# Antibody design against lobster putative arginine N-methyltransferase 9-like 2

The target was putative arginine N-methyltransferase 9-like 2 from Homarus americanus.

Target sequence: MSGRPTAQGAINGKTKASLVTGSQVAQRHLQEFEWCQQRGDIGRSFSHLSLALCILPHLKTQYYTTYLEVFEDWIAKVEENNGFQESMTIFEVALNHYPDSPDLHHLLAKTLSR

Starting antibody Fv: VH: QVQLQESGPGLVKPSETLSLTCTVSGFTIGSYFIHWVRQAPGKGLEWLGVIDDRGEAHYNTPFTSRLTISVDTSKNQFSLKLSSVTAADTAVYYCARLRSGTYDHWGQGTLVTVSS VL: EIVLTQSPDFQSVTPKEKVTITCRASQSVSNYIHWYQQKPDQSPKLLIKHATRLASGIPSRFSGSGSGTDFTLTINSLEAEDAATYYCQQTESLLRTFGQGTKLEIK

Predicted starting complex, target first:
């Protein structure tokens, strides 16, 4: 058993895919998040974690600090490419998950002042 | 604040088992991964392994038969056991927290000397 | 296993000089190369992540470049406190590996 899930590691069977619950889908995203963190794939880390939290919102408290750190890493990378519109989209996603986060509002204000 | 602290015996006899713990605080254990890295005196860094959030450990190839890494989430502790040690296992042992492919926080390290 | 080879192994340097350290990977690691600084009797400290990005709190005299197989760490104006051993690390593989290290000493 490999510790690196891949796209091929996701269940592809038509029957299995049709039986997969939301919890199982979220767990697959968390596994992909783990692999992305191990490797350092920041963008896919953010995407997979965001999707897992969308499916299982009760995980939001547990993953708040992790989400902020992944978000900060991803925003920093996006801003290097002068991607202001993309960064605003990413802020929108994050604030949908954590609308009252003082940390996210602080980061947004900092980004807008540039 | 994020803290990691290694502890264990400073001296282990050859052929015995080296046993270390890494106690962590300032973050939720289940959301992060702790890796073990060692450094023989005067030598470079060597990755040993990691335990994932499902409790599955992954080891560097030379250590697959001798190394056990585990976690006790109720104690905020990660453990390392290395069996059948020799003088070549004398090293400073570190635990480190993974963030996006890198180790953003390290313990202070603990020296383990393997000697009769 | 991905082998990282650093050059030089050792360099004696004068303050304010520009220093360049290289890291060559045995196969492509894209930009999954990171640099650490280790001073005597201290834990390693993250300097550069993903080939080019400064870690938090790292002075701007440090920079990284490269992609694929050839990577460089540059110190543009060496300070006495930069005397340390420097390691590159790849994370393209779960079997992450470090370079053998480059030791910088002050003349």
């Amino acid at each position: 058993m490999s510790g690196r899930p891949t796209a091929q590691g996701a269940i592809n069977g038509k029957t299995k895919a049709s039986l997969v619950t939301g919890s199982q889908v979220a767990q697959r995203h968390l596994q992909e998040f783990e692999w992305c963190q191990q490797r350092g794939d920041i963008g896919r880390s953010f995407s997979h974690l965001s999707l897992a939290l969308c499916i299982l919102p009760h995980l939001k408290t547990q993953y708040y600090t992790t989400y902020l750190e992944v978000f900060e890493d991803w925003i920093a990378k996006v801003e290097e490419n002068n991607g202001f519109q993309e960064s605003m989209t990413i802020f929108e996603v994050a604030l949908n998950h954590y609308p009252d986060s003082p940390d996210l509002h602080h980061l947004l204000a900092k980004t807008l002042s540039r | 604040q994020v803290q990691l602290q290694e502890s264990g015996p400073g001296l282990v006899k050859p052929s015995e088992t080296l046993s270390l713990t890494c106690t962590v605080s300032g973050f939720t254990i289940g959301s992060y991964f702790i890796h073990w890295v060692r450094q023989a005196p005067g030598k470079g860094l060597e990755w040993l392994g990691v335990i994932d959030d499902r409790g599955e450990a992954h080891y560097n190839t030379p250590f697959t038969s001798r190394l056990t890494i585990s976690v006790d989430t109720s104690k905020n502790q990660f453990s390392l056991k290395l069996s059948s040690v020799t003088a070549a296992d004398t090293a400073v042992y570190y635990c480190a927290r993974l963030r996006s492919g890198t180790y953003d926080h390290w313990g202070q390290g603990t020296l383990v000397t393997v000697s009769s | 296993e991905i082998v990282l080879t650093q050059s030089p192994d050792f360099q004696s340097v004068t303050p304010k000089e520009k220093v360049t350290i290289t890291c060559r990977a045995s196969q492509s690691v894209s930009n999954y190369i990171h640099w650490y600084q280790q001073k005597p009797d201290q834990s390693p400290k993250l300097l550069i992540k993903h080939a080019t990005r400064l870690a938090s709190g790292i002075p701007s005299r440090f920079s990284g470049s490269g992609s694929g197989t050839d990577f460089t760490l540059t110190i543009n104006s060496l300070e006495a406190e930069d005397a340390a051993t420097y390691y590159c690390q790849q994370t393209e593989s779960l079997l992450r590996t470090f370079g053998q290290g480059t030791k910088l000493e002050i003349k």

All structures and binding outcomes here were predicted by computation, and none was measured.

## The heavy-chain loops

Design 1 made H:G101A, at a CDR-H3 glycine whose backbone hydrogen-bonded to that of target Q37. (H: and L: mark the heavy and light chains, target residues have no prefix, and each chain is numbered sequentially.) The modelled interaction became far weaker. No reliable pose emerged, possibly because the loop had little room for a methyl group.

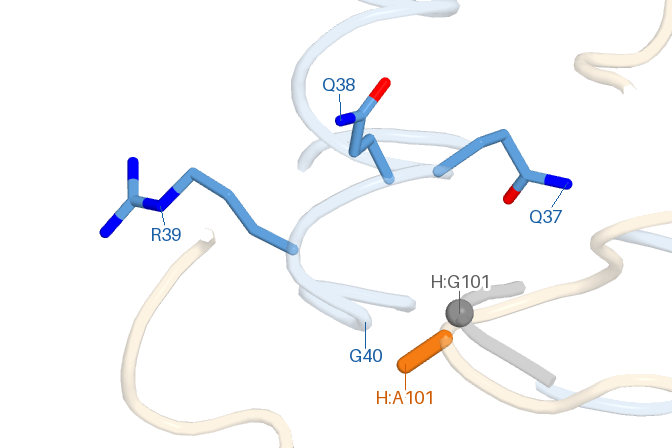
H:G101A near target Q37 to G40, with the old side chain gray, the new one orange and target residues blue. The close-ups each come from a single predicted structure, whose polar contacts are dashed; a bond that most other predictions lack is treated as absent in the text.

Design 2 combined H:G101A with H:Y32F, H:L98V and H:R99G. H:Y32 had hydrogen-bonded to E69, H:L98 had rested against Q37 and Q38, and H:R99 had formed salt bridges with E69, E72 and D73. The set was computed to be highly unfavorable. It gave no dependable pose, but neither had H:G101A alone, so the other mutations could not be judged.

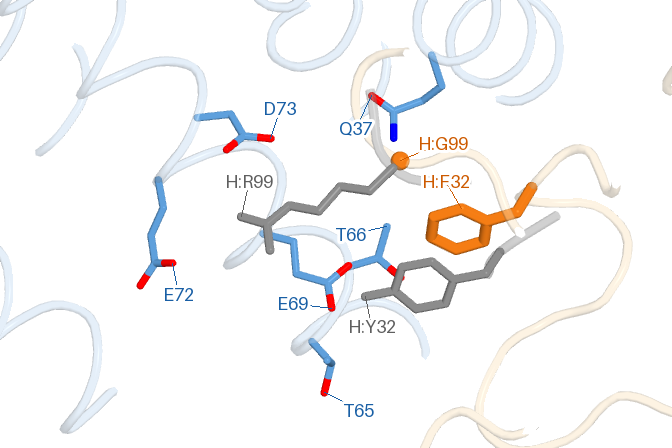
H:R99G and H:Y32F near target T66, E69, E72 and D73.

Design 3 paired H:L98V, beside Q37 and Q38, with H:D53S, which replaced a CDR-H2 carboxylate close to acidic E34. The modelled interaction got stronger, and this became the current lead. H:S53 hydrogen-bonded to E34, H:R54 settled against Q31, and H:V98 only grazed Q37 and Q38. Exchanging repulsion for a hydrogen bond probably helped, although neither mutation was tested alone.

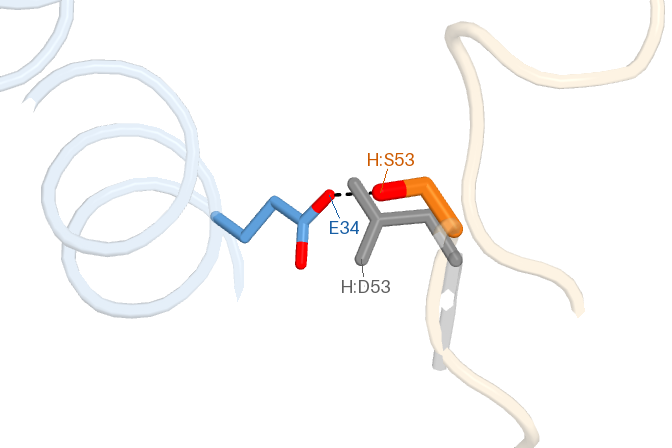
H:D53S beside target E34.

Design 4 added H:T28P, H:S31H, H:Y32F and H:D52N. H:T28 had brushed Q62, H:S31 had touched Y63 and hydrogen-bonded to T66, H:Y32 had touched T66 and hydrogen-bonded to E69, and H:D52 had sat near E34. The combination was computed to be favorable and was carried forward as the current lead.

H:H31 kept the serine's contacts, H:F32 lay against Q37, T66 and E69, and H:P28 remained peripheral. H:N52 made no lasting contact, while H:R54 gained a salt bridge to E34. Removing more negative charge near E34 may have contributed, but the credit belonged to the group.

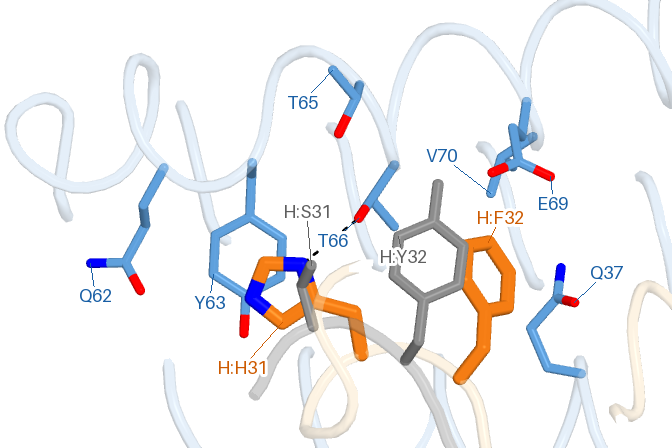
H:S31H and H:Y32F near target Q37, Y63, T66 and E69.

Design 5 tried H:H31A, removing the ring that lay on Y63 and T66. The modelled interaction weakened. Alanine still touched both and hydrogen-bonded to T66 through its backbone, but the bond from H:S53 to E34 disappeared. Histidine probably filled this site better and helped position the neighboring loop.

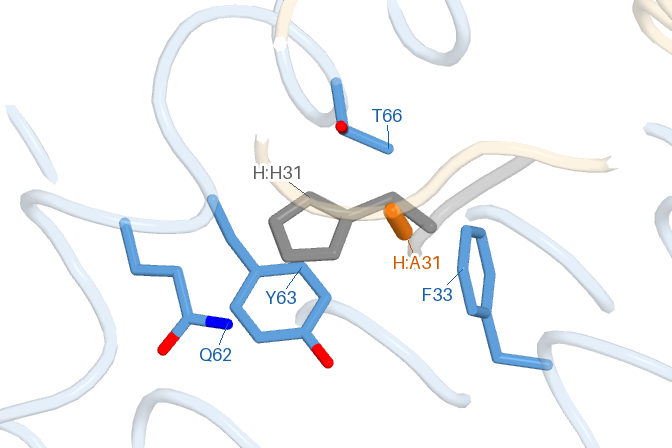
H:H31A near target F33, Q62, Y63 and T66.

Design 6 replaced the same histidine through H:H31W and added L:R53N, where arginine had touched K77 and paired with E80. These mutations were computed to be unfavorable. Tryptophan contacted Q62 and Y63, H:F32 left T66 and E69, and L:N53 scarcely reached E80. Either the oversized ring or the missing salt bridge could have been responsible.

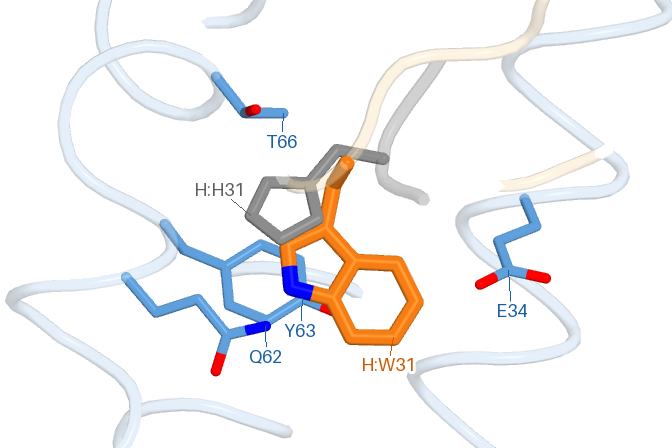
H:H31W near target Q62, Y63 and T66.

## CDR-H3 and the target's Q37 to G40 segment

Design 7 made H:F27H, H:G30H, H:R99H and L:R96N. The first two positions had little or no target contact, whereas H:R99 had bridged E69, E72 and D73, and L:R96 had hydrogen-bonded to Q38. A much weaker modelled interaction resulted. H:H27 and H:H30 reached T65 and Q62, respectively. H:H99 hydrogen-bonded to Q37 and D73 without salt bridges, and Q38 lost its bonds to L:R96 and H:H35. A mostly neutral histidine was probably a poor match for the acidic patch.

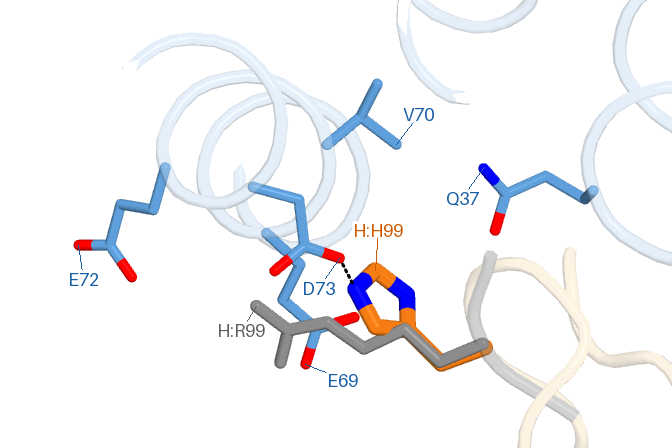
H:R99H near target Q37, E69, E72 and D73.

Design 8 introduced H:T102Y at a position with no consistent target contact. The modelled interaction was essentially unchanged, and the mutation was not kept. Tyrosine only skimmed D73, and H:S100 lost a hydrogen bond to Q37 at no evident net cost.

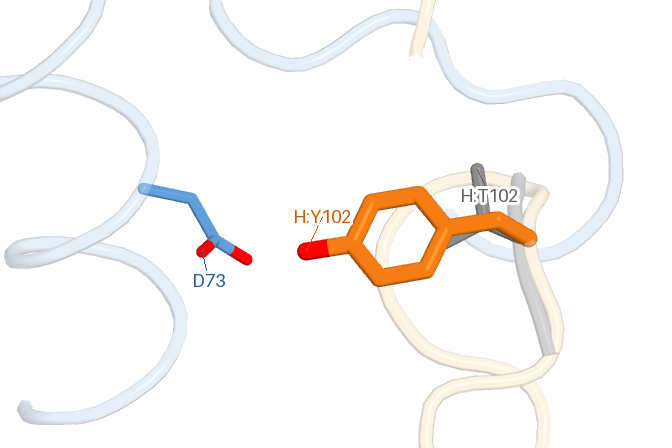
H:T102Y beside target D73.

Design 9 combined H:F32D, H:H35F, H:S100T and L:T91N. H:F32 had lain against Q37, T66 and E69, while hydrogen bonds had linked H:H35 to Q38, H:S100 to Q37 and D73, and L:T91 to the R39 backbone. The computed effect was strongly unfavorable. Without a trustworthy pose, contacts could not explain it, though placing a carboxylate near E69 and removing a polar partner of Q38 were plausible causes.

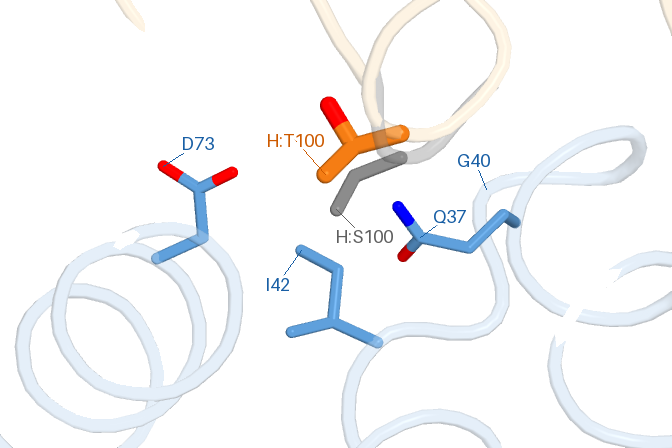
H:S100T near target Q37, G40, I42 and D73.

Design 10 made H:S100N and H:G101A. Both original residues had backbone hydrogen bonds to Q37, and the serine had also bonded to Q37 and D73 through its side chain. The modelled interaction got weaker. The backbone bonds survived, but those side-chain bonds were lost, as was the bond from L:H50 to G40. The added bulk may have disturbed the fit of both chains.

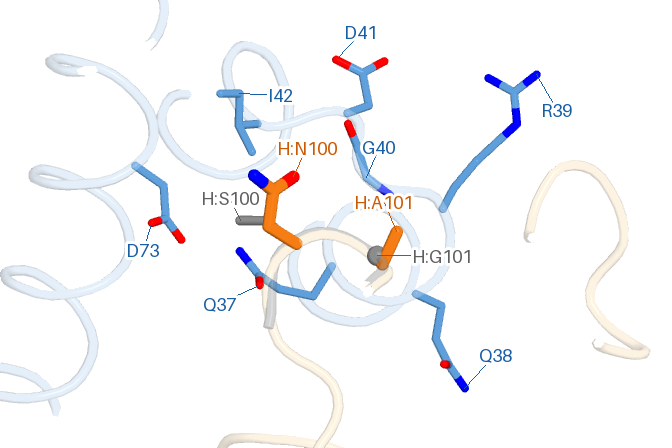
H:S100N and H:G101A near target Q37, G40, I42 and D73.

Design 11 applied H:G101A alone to the current lead, again at the backbone contact with Q37. It was computed to be unfavorable. That bond persisted, but H:S100 lost a bond to Q37 and L:Y32 came away from R39 and D41. As in design 1, glycine's small size or backbone freedom appeared to matter.

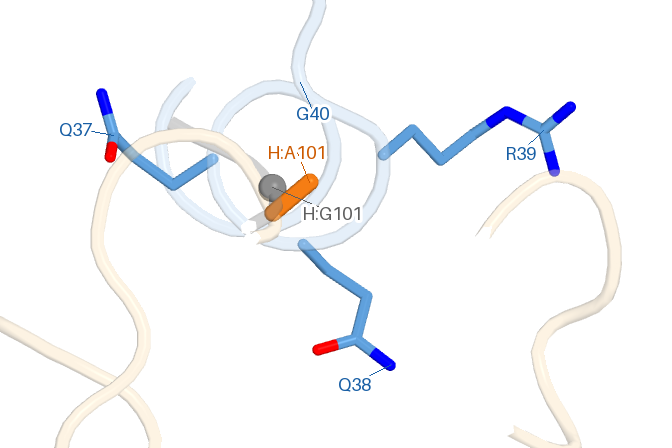
H:G101A near target Q37, Q38, R39 and G40.

## Charged flanks and light-chain contacts

Design 12 made H:G30R, H:N52V, H:E56S and L:R53Y. The heavy-chain positions had made little or no contact, while L:R53 had touched K77 and paired with E80. The modelled interaction lost strength. The new heavy-chain residues stayed largely unengaged, and tyrosine lay on K77 and E80 without a charge to offer. H:R54 also gave up its salt bridge to E34 and bonded to Q27, so lost charge pairing was a likely factor.

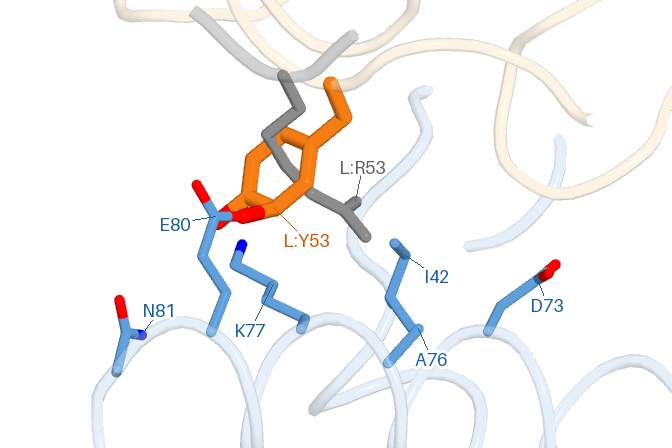
L:R53Y near target A76, K77 and E80.

Design 13 combined H:H31G, H:D104G, L:T91S and L:E92K. H:H31 had contacted Y63 and T66, H:D104 had sat near the like-charged E69, and R39 had been held by a hydrogen bond from L:T91 and a salt bridge from L:E92. This set was computed to be very unfavorable. L:S91 preserved its contacts, but H:G31 and L:K92 hardly met the target, and H:R99 lost its salt bridge to E69. These losses probably outweighed any relief of repulsion at E69.

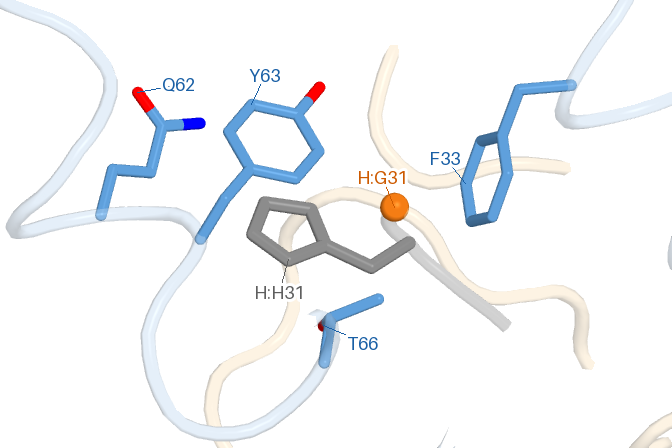
H:H31G near target F33, Y63 and T66.

Design 14 paired H:S100N, at the serine contacting Q37, I42 and D73, with L:L94N, at a leucine resting on W35. The modelled interaction was weaker. H:N100 retained the serine's hydrogen-bond partners this time, while L:N94 lost W35. The contacts alone could not establish which mutation was costly.

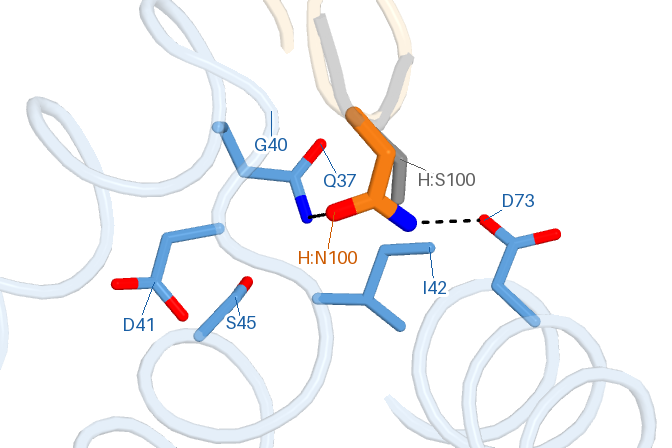
H:S100N near target Q37, I42 and D73.

## Around the target's E34 to Q38 and E69 to D73 helical faces

Design 15 made H:F32L and H:G101I, replacing the ring against Q37, T66 and E69 and the glycine bonded to Q37. The modelled interaction weakened greatly. The pose shifted, H:L32 lost steady contact, and H:I101 touched Q37 without the backbone bond. A branched side chain plausibly displaced the loop, consistent with the alanine results, though H:F32L may have contributed.

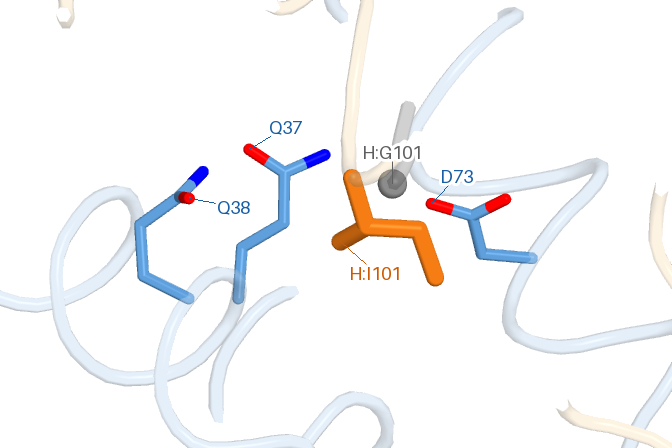
H:G101I near target Q37, Q38 and D73, with the old binder overlaid on the new pose.

Design 16 combined H:R54G and H:R99E. H:R54 had touched Q31 and paired with E34, and H:R99 had paired with E69, E72 and D73. The change was computed to be highly unfavorable. No credible pose was found, but removing both arginines and directing a carboxylate at the acidic patch probably spoiled the charge match.

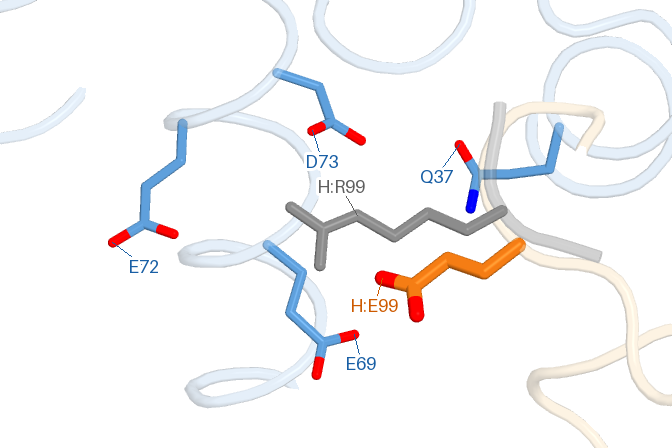
H:R99E near target E69, E72 and D73.

Design 17 tried H:F33M, where phenylalanine had lain against E34 and Q38. The modelled interaction grew stronger, making this the current lead. Methionine touched the same residues, so the contacts did not explain the gain; its flexible chain may simply have fitted better.

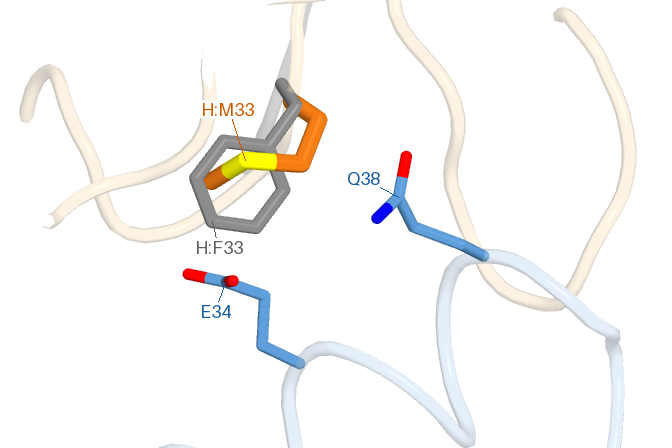
H:F33M beside target E34 and Q38.

Design 18 made L:L94N alone, removing the leucine against W35. The modelled interaction stayed about the same, and leucine was retained. The W35 contact vanished, while L:E92 gained a backbone hydrogen bond to R39. This suggested that H:S100N had caused the loss in design 14, although the current lead had since changed.

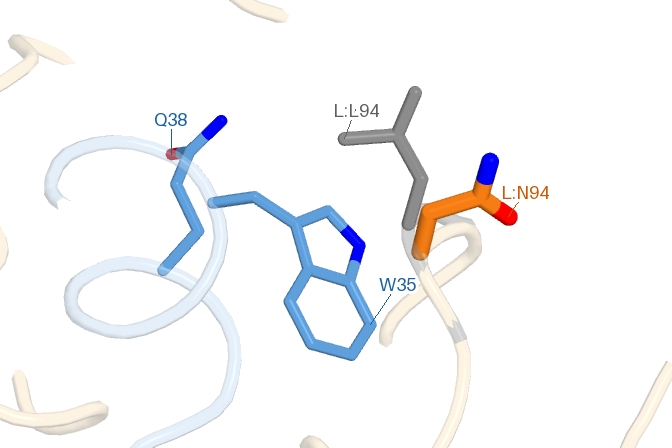
L:L94N beside target W35 and Q38.

## The whole interface

Design 17 was the best overall, carrying H:T28P, H:S31H, H:Y32F, H:F33M, H:D52N, H:D53S and H:L98V. Its modelled interaction was far stronger than the starting antibody's, and its interface was predicted with confidence.

Final antibody Fv: VH: QVQLQESGPGLVKPSETLSLTCTVSGFPIGHFMIHWVRQAPGKGLEWLGVINSRGEAHYNTPFTSRLTISVDTSKNQFSLKLSSVTAADTAVYYCARVRSGTYDHWGQGTLVTVSS VL: EIVLTQSPDFQSVTPKEKVTITCRASQSVSNYIHWYQQKPDQSPKLLIKHATRLASGIPSRFSGSGSGTDFTLTINSLEAEDAATYYCQQTESLLRTFGQGTKLEIK

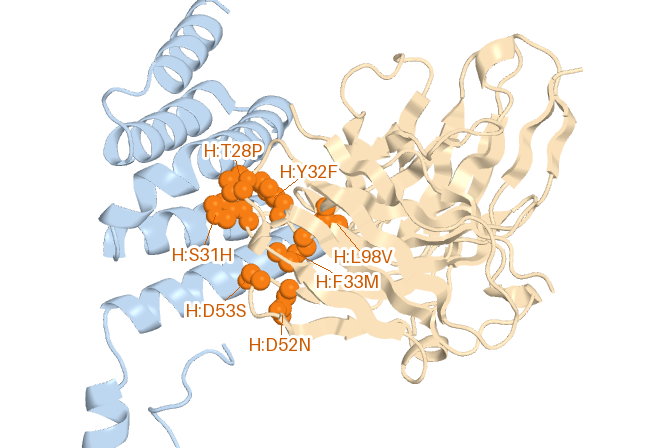
The final complex, with the target pale blue, the binder pale orange and side chains that differ from the start as orange spheres.

The predictions favored a CDR-H3 with arginine at H:99 facing E69, E72 and D73, followed by a small polar serine at H:100 and glycine at H:101 against Q37. In CDR-H1 they preferred histidine at H:31 over alanine against Y63 and T66, and methionine at H:33 over phenylalanine. An aromatic H:32 and neutral polar residues at H:52 and H:53 near E34 were supported only in combination with other mutations.

Grouped mutations likewise argued for keeping H:H35 and L:R96 as hydrogen-bond partners of Q38, acidic L:E92 opposite R39, and basic L:R53 opposite E80. H:102 and L:94 each tolerated the substitution tried. The predictions disfavored added bulk at H:101 and probably H:100, along with designs that removed or reversed the charges pairing with the target.